Substitutions in a nanobody against a nucleoside phosphorylase domain

The target was a nucleoside phosphorylase domain-containing protein, possibly just one domain of it. The site lay across a set of strands and their neighboring loops and helices, and the binder was a 123-residue nanobody.

Target sequence: MLRGYFTTSLLHKDMQLGDLVISTAAVRLDGASKDLVIPEYPAVANYEVVMALIQAAEELGVRYHVGITVSTDTFYTGQGRPALGGYLPSFKERILEDMQKAGVLNFEMEVSALLASAAIFGKRAGAVCVVIANRVTDEFAITDAMEKRAGQVASLAVTIIAKWDKEKEKAGKQFLYPKLLE

Starting nanobody: QVQLVESGGGLVQAGGSLRLSCAASESISSFYGMGWFRQAPGPEREFVATIIIIDGETYYRNSVKGRFTISRDNAKNTVYLQMNNMKPEDTAVYYCAAYPKGGSNYPDGSNYWGQGTQVTVSS

In silico complex, binder last:
Amino acid sequence: MLRGYFTTSLLHKDMQLGDLVISTAAVRLDGASKDLVIPEYPAVANYEVVMALIQAAEELGVRYHVGITVSTDTFYTGQGRPALGGYLPSFKERILEDMQKAGVLNFEMEVSALLASAAIFGKRAGAVCVVIANRVTDEFAITDAMEKRAGQVASLAVTIIAKWDKEKEKAGKQFLYPKLLE
Amino acid sequence: QVQLVESGGGLVQAGGSLRLSCAASESISSFYGMGWFRQAPGPEREFVATIIIIDGETYYRNSVKGRFTISRDNAKNTVYLQMNNMKPEDTAVYYCAAYPKGGSNYPDGSNYWGQGTQVTVSS
């Protein structure tokens, strides 16, 4: 299960608009996943899907970053932005800094629930995010080209996973590992 | 070693135009993208414009949209910034940047930078 998401890059000034983030895991600051599983349960991407997304990005010549995403329910207060009238609760005032210090690459709104639910139901899932904003450099854009590039990476990754599934079947193996693909 | 050399900076009157060039020491098709940043005295370096080399998509800082145009010449390994209707607040050192293809877990320090060219807009 592969999904493309628009995202805000908050954490590194060298991340640029149109870059991809391939999520290895997501910090669960969303409400939906809290109704499914205990807070300590990690929202982790399937390692084969992550590898396929990386290979797809390499084959297509797309710039990407690999790491932890944070998912929130709201764009403004959930991500540390004052809402209308300047409202920002005190427990969100430091969320940007705290995520930066923890090495989190980006904010978005759906990956944590996707990955947690996939893990609970035994499905292989991953996410690729498109950088549409950078709060360190005050940049913002959304374009059809950004969406298209993310879609191409996701589509190619599905093809790569299907190929690797055949390689595992031919070798009689349950798990993908580097030597299997030599 | 990738080297980026900016040229075309200088003094221009408000309302005037200036064209910056950034020559790369290798084929610009080897990069994912290239862009321009600027730094005025005191403030941090701010984004101006980006071009994604593989598809030609461009992005601009809102304050320069409609006035500045980024473009490329792959045969000359050069990226340009055409700056029209210039304003005093455009006064800054302008830096060229190149964004490598591929992945990074720690993106800070992943870009290549030129040494900058001064642009001054008089009122």
């Amino acid at each position: 299960m592969l999904r493309g998401y628009f995202t805000t890059s908050l954490l590194h000034k060298d991340m640029q608009l149109g870059d991809l983030v391939i999520s290895t895991a997501a910090v669960r600051l969303d409400g939906a996943s809290k109704d499914l599983v205990i807070p300590e349960y990690p929202a982790v991407a399937n390692y084969e899907v992550v590898m396929a997304l990386i290979q797809a990005a390499e084959e297509l010549g797309v710039r990407y970053h690999v790491g932890i995403t944070v998912s929130t329910d709201t764009f403004y207060t959930g991500q540390g932005r004052p809402a209308l009238g300047g409202y920002l609760p005190s427990f969100k005032e430091r969320i940007l800094e705290d995520m930066q210090k923890a090495g989190v690459l980006n904010f978005e709104m759906e990956v944590s629930a996707l990955l947690a639910s996939a893990a609970i139901f035994g499905k292989r899932a991953g996410a690729v995010c498109v950088v549409i904003a950078n709060r360190v450099t005050d940049e913002f854009a959304i374009t059809d080209a950004m969406e298209k590039r993310a879609g191409q990476v996701a589509s190619l990754a599905v093809t790569i996973i299907a190929k690797w599934d055949k390689e595992k079947e031919k070798a009689g193996k349950q798990f993908l590992y580097p030597k299997l693909l030599e | 070693q990738v080297q980026l050399v900016e040229s075309g900076g200088g003094l221009v009157q408000a309302g005037g135009s200036l064209r910056l060039s950034c020559a790369a020491s290798e084929s610009i098709s080897s990069f994912y993208g290239m862009g321009w940043f600027r730094q005025a005295p005191g403030p941090e370096r701010e984004f101006v414009a980006t071009i994604i080399i593989i598809d030609g998509e461009t992005y601009y800082r809102n304050s320069v949209k409609g006035r500045f145009t980024i473009s490329r010449d792959n045969a000359k390994n050069t990226v340009y910034l055409q700056m029209n209707n210039m304003k005093p607040e455009d006064t800054a050192v302008y830096y060229c940047a190149a964004y490598p293809k591929g992945g990074s877990n720690y993106p800070d320090g992943s870009n290549y930078w030129g040494q900058g060219t001064q642009v001054t807009v008089s009122s």

Numbering ran sequentially along each chain, not by an antibody scheme. All structures, and all verdicts on whether binding rose, fell or held, were computed rather than measured. Each variant was made from the best design so far, called the working design, and compared with it.

The first substitution was S110L in the binder's CDR3 loop, where serine hydrogen-bonded to target R63 and, through its backbone, to target D14. After S110L, the binder was expected to bind about as before. Leucine kept only the backbone bond, and binder P107 gained contact with target L105. The bond to R63 seemed dispensable or compensated for, and serine was retained.

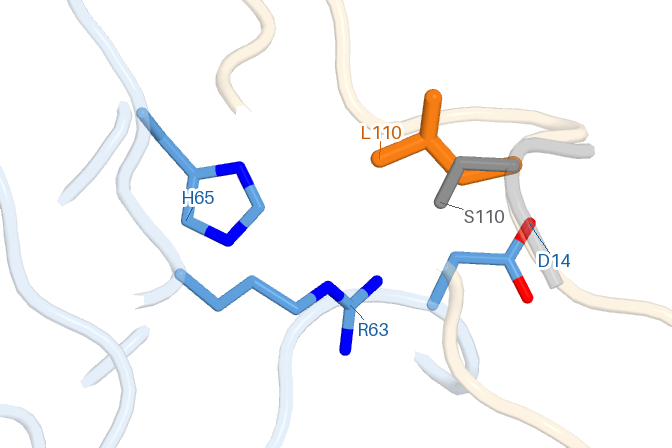
S110L with target D14, R63 and H65, showing the old side chain in gray, the new in orange and target residues in blue. Throughout, dashed lines are the polar contacts of just the one model drawn; the description keeps to bonds found in a majority of the models.

G103S replaced a CDR3 glycine that only grazed target E58 and Y64. By the model's reckoning, this variant was a far weaker binder than the working design. It could not be placed reliably on the target. Glycine allows tight turns and close approaches, and the loop may have needed either.

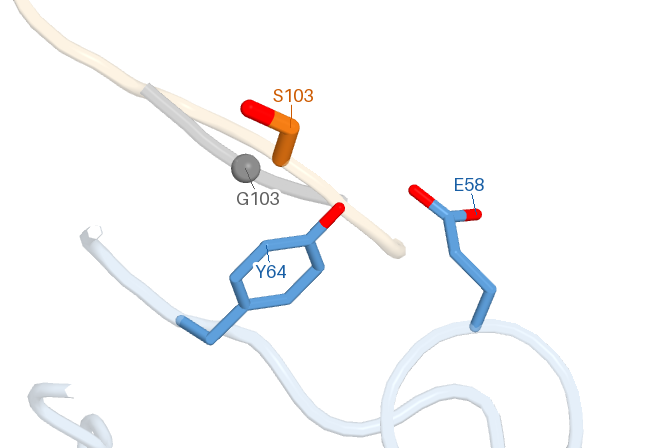
G103S with target E58 and Y64.

In CDR2, I52K changed an isoleucine lying at the fringe of target L17 and R149. Predicted binding was far worse than that of the working design, and no dependable pose emerged. A lysine here may have brought positive charge too close to the target's arginine.

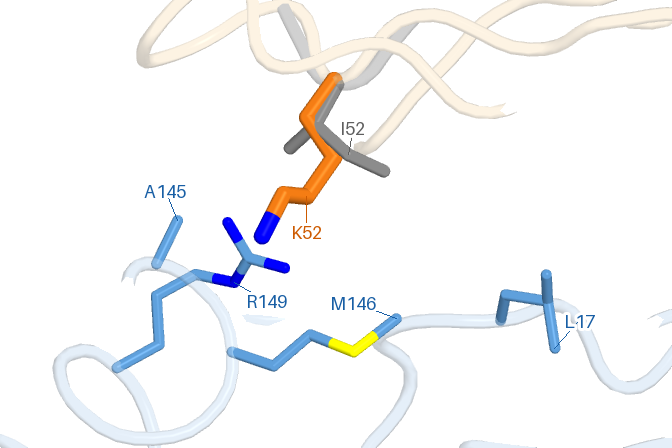
I52K laid onto the earlier pose, with target L17, A145, M146 and R149.

P100Q removed a CDR3 proline whose backbone hydrogen-bonded to target R63. Relative to the working design, it was predicted to make a much poorer binder. The bound arrangement was uncertain. Because proline restricts the backbone, it plausibly held the loop in a shape suited to the site.

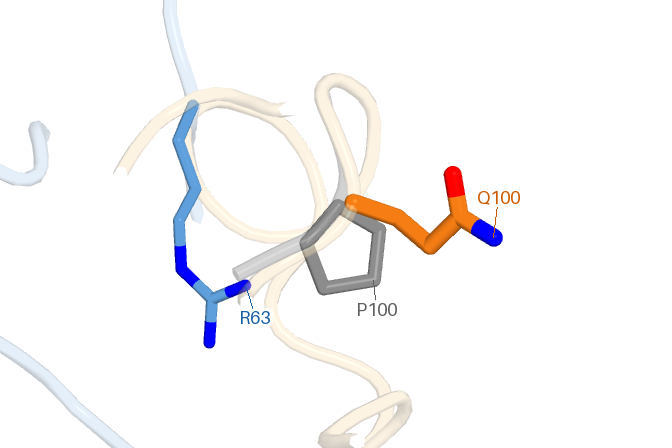
P100Q laid onto the earlier pose, with target R63.

N111H altered a CDR3 asparagine that hydrogen-bonded to target D14 and R63 and also rested against D14. The variant's modelled engagement with the target remained steady. Histidine preserved the packing and the bond to R63, suggesting that the missing bond to D14 mattered little. The working design kept its asparagine.

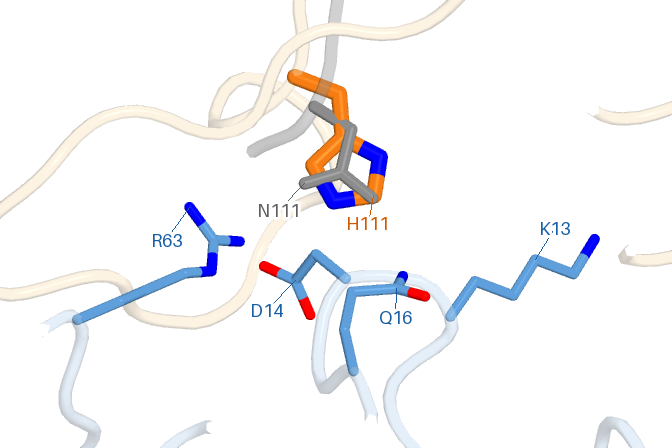
N111H with target K13, D14, Q16 and R63.

T50K exchanged a CDR2 threonine in faint contact with target Q16. This variant was dropped, as it was expected to bind far worse. There was no trustworthy pose to inspect, but a long, charged side chain may not have fitted where a short one had sat.

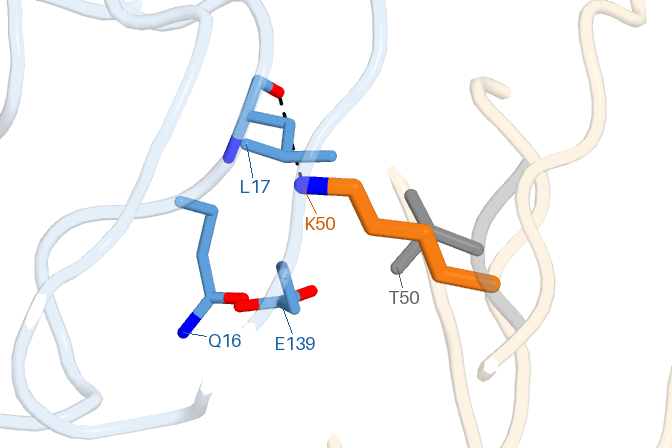
T50K with target Q16, L17 and E139.

Y32H fell in CDR1. The tyrosine lay against target V62 and R63 and hydrogen-bonded to target R149 and the backbone of G18. After Y32H, the binder was predicted to bind more loosely. Its position on the target was unresolved, though the shorter histidine probably could not span all those partners.

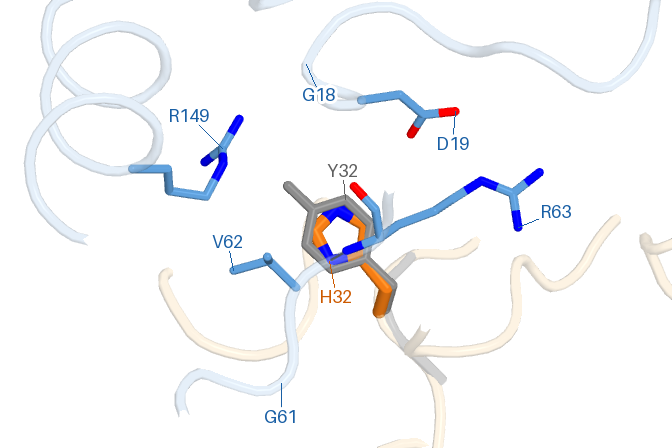
Y32H with target G18, D19, G61, V62, R63 and R149.

I54G stripped away a CDR2 side chain that brushed target L60, G61 and R149. The model rated this variant a much weaker binder than the working design and gave it no reliable placement. Such light contacts did not explain the loss. Isoleucine may instead have supported the loop's shape.

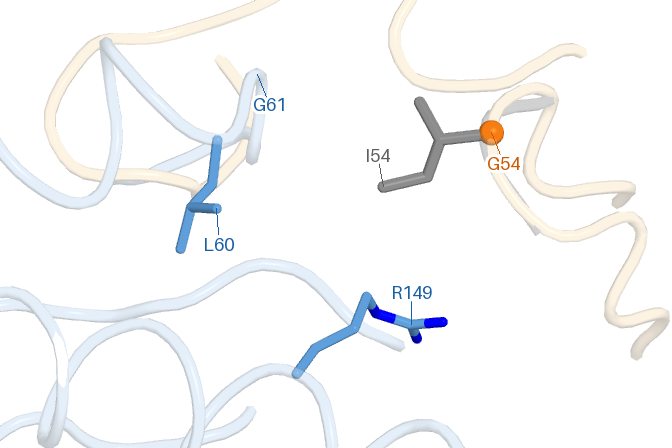
I54G laid onto the earlier pose, with target L60, G61 and R149.

E57D shortened a CDR2 glutamate that hydrogen-bonded to target T143 and packed against T143 and A145. Computed binding was better than that of the working design. Aspartate kept the same contacts, while binder I52 now packed against target R149. The shorter acid may have let CDR2 settle closer without giving up its charge. E57D was carried forward.

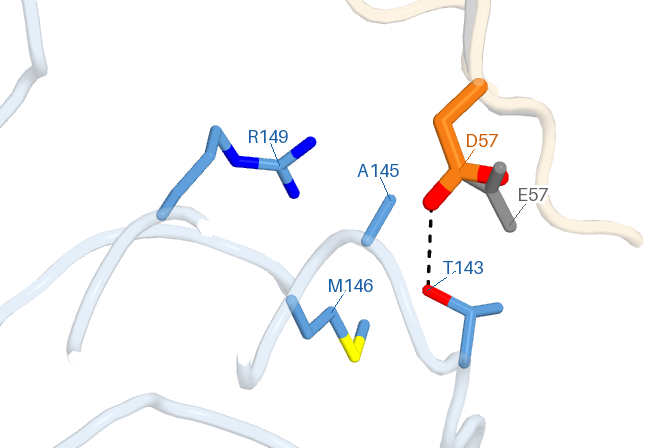
E57D with target T143, A145, M146 and R149.

G103D put an acid in place of the CDR3 glycine, whose backbone now hydrogen-bonded to target Y64. Relative to the working design, this made a poorer binder in the prediction. The nanobody took a different pose, in which the aspartate had no lasting target contact. As with serine, a side chain may have disturbed the loop.

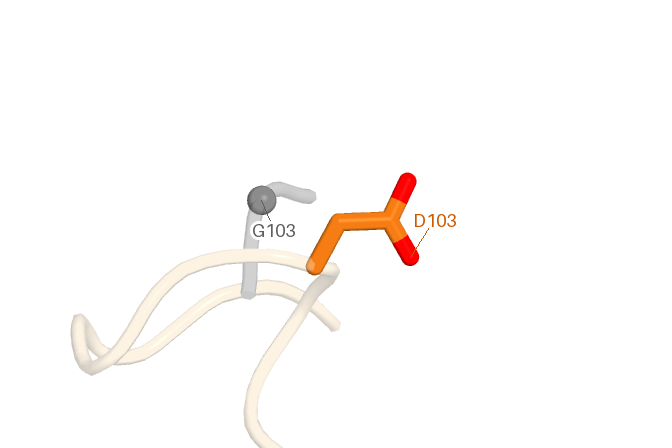
G103D with the earlier binder laid onto the new pose and no target residue near enough to draw.

S110T added a methyl group to the CDR3 serine that hydrogen-bonded to target R63. Engagement with the target was predicted to hold steady. Threonine kept that bond and made a backbone bond to target D14. Taken with the leucine variant, this suggested a tolerant position, and serine stayed.

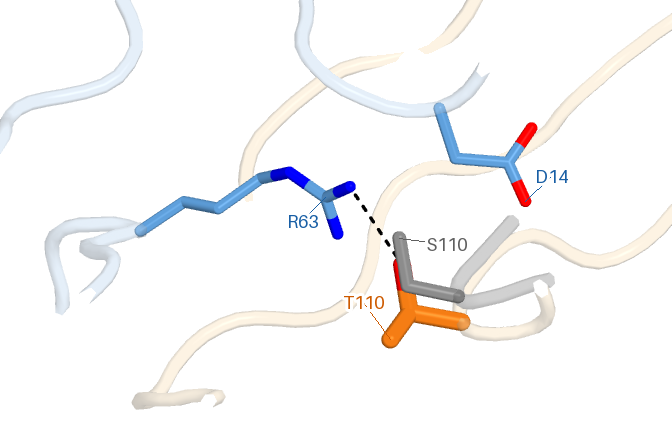
S110T with target D14 and R63.

G103Q placed a longer, neutral side chain on the glycine whose backbone bonded to target Y64. The variant was set aside, with worse predicted binding. Glutamine lay against Y64 and binder Y106 reached target H12, but binder G102 lost its backbone bond to target V62. The added packing apparently did not make up for disrupted backbone pairing.

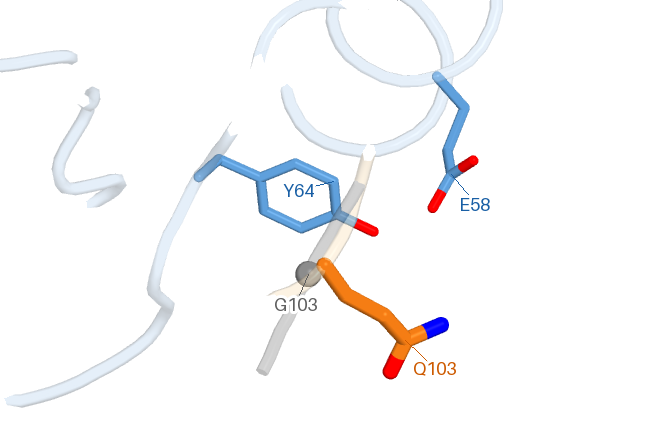
G103Q with target E58 and Y64.

T58I swapped a CDR2 threonine, scarcely in contact with target T143, for a hydrophobic residue. After T58I, the binder was predicted to bind more tightly. Isoleucine made no persistent target contact itself, but neighboring binder D57 gained a salt bridge to target R149. The benefit was probably indirect, through the positioning of that aspartate. T58I joined E57D in the working design.

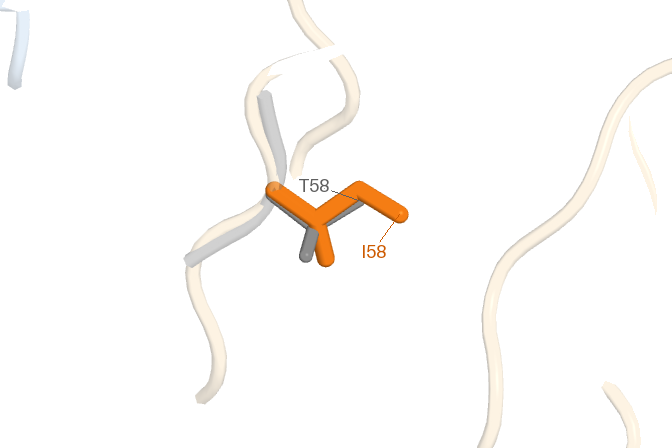
T58I, with no target residue near enough to draw.

Y32W enlarged the CDR1 tyrosine, which packed against target G18, V62, R63 and R149 and hydrogen-bonded to G18 and R149. By the model's reckoning, this was a weaker binder than the working design. Tryptophan contacted target G61, V62, R63 and R149 but made neither hydrogen bond, and binder I52 lost its packing against R149. Together with the histidine variant, this implied that tyrosine's hydroxyl and reach mattered beyond its ring.

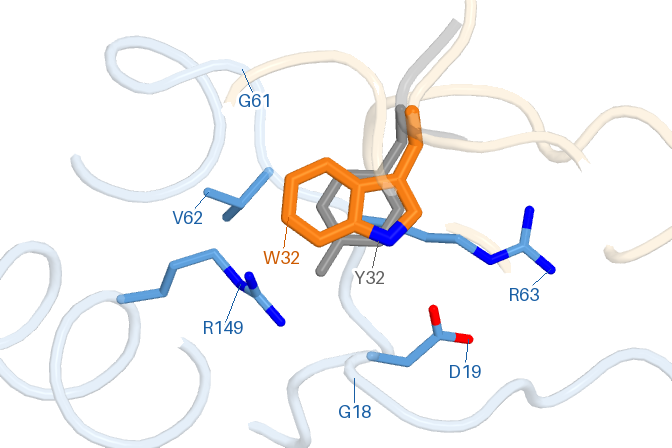
Y32W with target G18, D19, G61, V62, R63 and R149.

G102W changed a CDR3 glycine that paired, backbone to backbone, with target V62 and Y64. Modelled binding was far worse than that of the working design. The pose changed, putting tryptophan against target G4, F6 and A150. The large ring probably could not be accommodated in the original pairing.

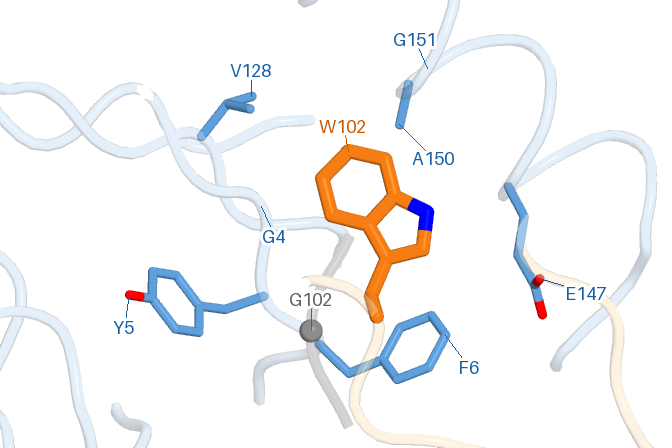
G102W with the earlier binder laid onto the new pose, near target residues including G4, F6 and A150.

G102V tried a smaller, branched residue at the same glycine beside target V62 and Y64. It was predicted to make a far poorer binder than the working design, and no convincing pose was found. Even moderate bulk seemed incompatible with the backbone's shape or closeness here.

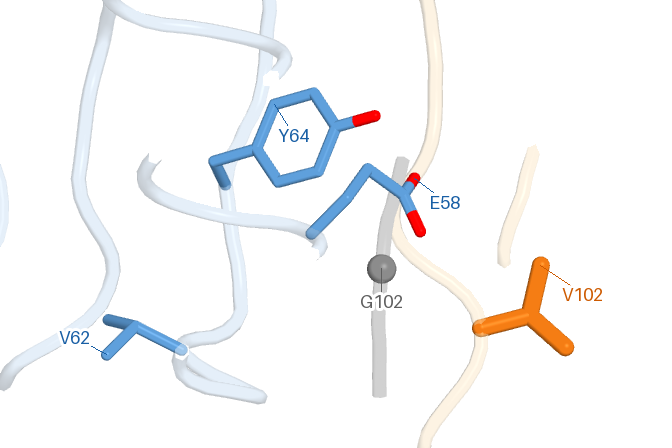
G102V with target E58, V62 and Y64.

G103Y introduced an aromatic ring at the next glycine, which in this working design only skimmed target E58 and Y64. Predicted engagement faded sharply, and the complex could not be modelled with confidence. Small, acidic, amide and aromatic replacements had all lost ground, pointing to a need for glycine itself.

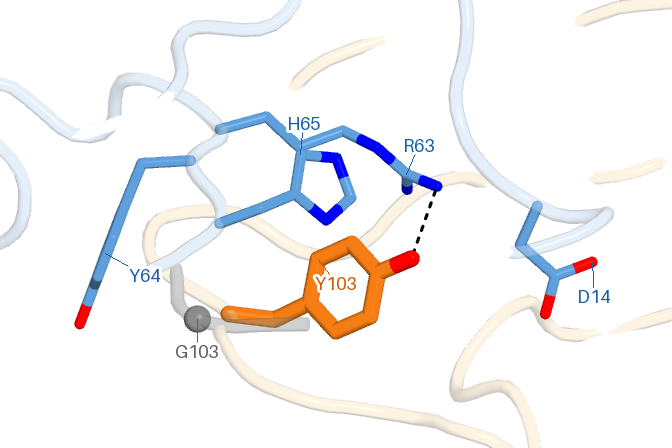
G103Y with target D14, R63, Y64 and H65.

The best design overall carried E57D and T58I. It was predicted to bind far better than the starting nanobody, with moderate confidence in its modelled interface.

Final nanobody: QVQLVESGGGLVQAGGSLRLSCAASESISSFYGMGWFRQAPGPEREFVATIIIIDGDIYYRNSVKGRFTISRDNAKNTVYLQMNNMKPEDTAVYYCAAYPKGGSNYPDGSNYWGQGTQVTVSS

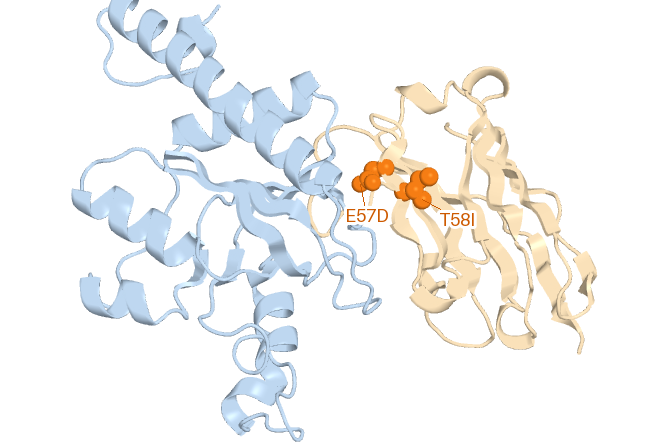
The final complex, with the target pale blue, the binder pale orange and the side chains from E57D and T58I as orange spheres.

The predictions favored a binder that surrounded target R149 with complementary chemistry: salt bridges from binder D55 and D57, hydrogen bonds from tyrosines Y32 and Y59, and hydrophobic packing from I52. Of these, D55 and Y59 were never varied, so their roles rested on modelled contacts alone. Isoleucine was also preferred at binder position 54, against target V62, and at 58, where it seemed to act indirectly.

Along target V62 to V66, the predictions favored close backbone pairing with CDR3, with glycines at binder positions 102 and 103 and proline at 100. Binder positions 110 and 111 tolerated the substitutions tried, without gain. The changes to avoid were side chains on either glycine, lysine at 50 or 52, loss of P100 or I54, and histidine or tryptophan in place of Y32.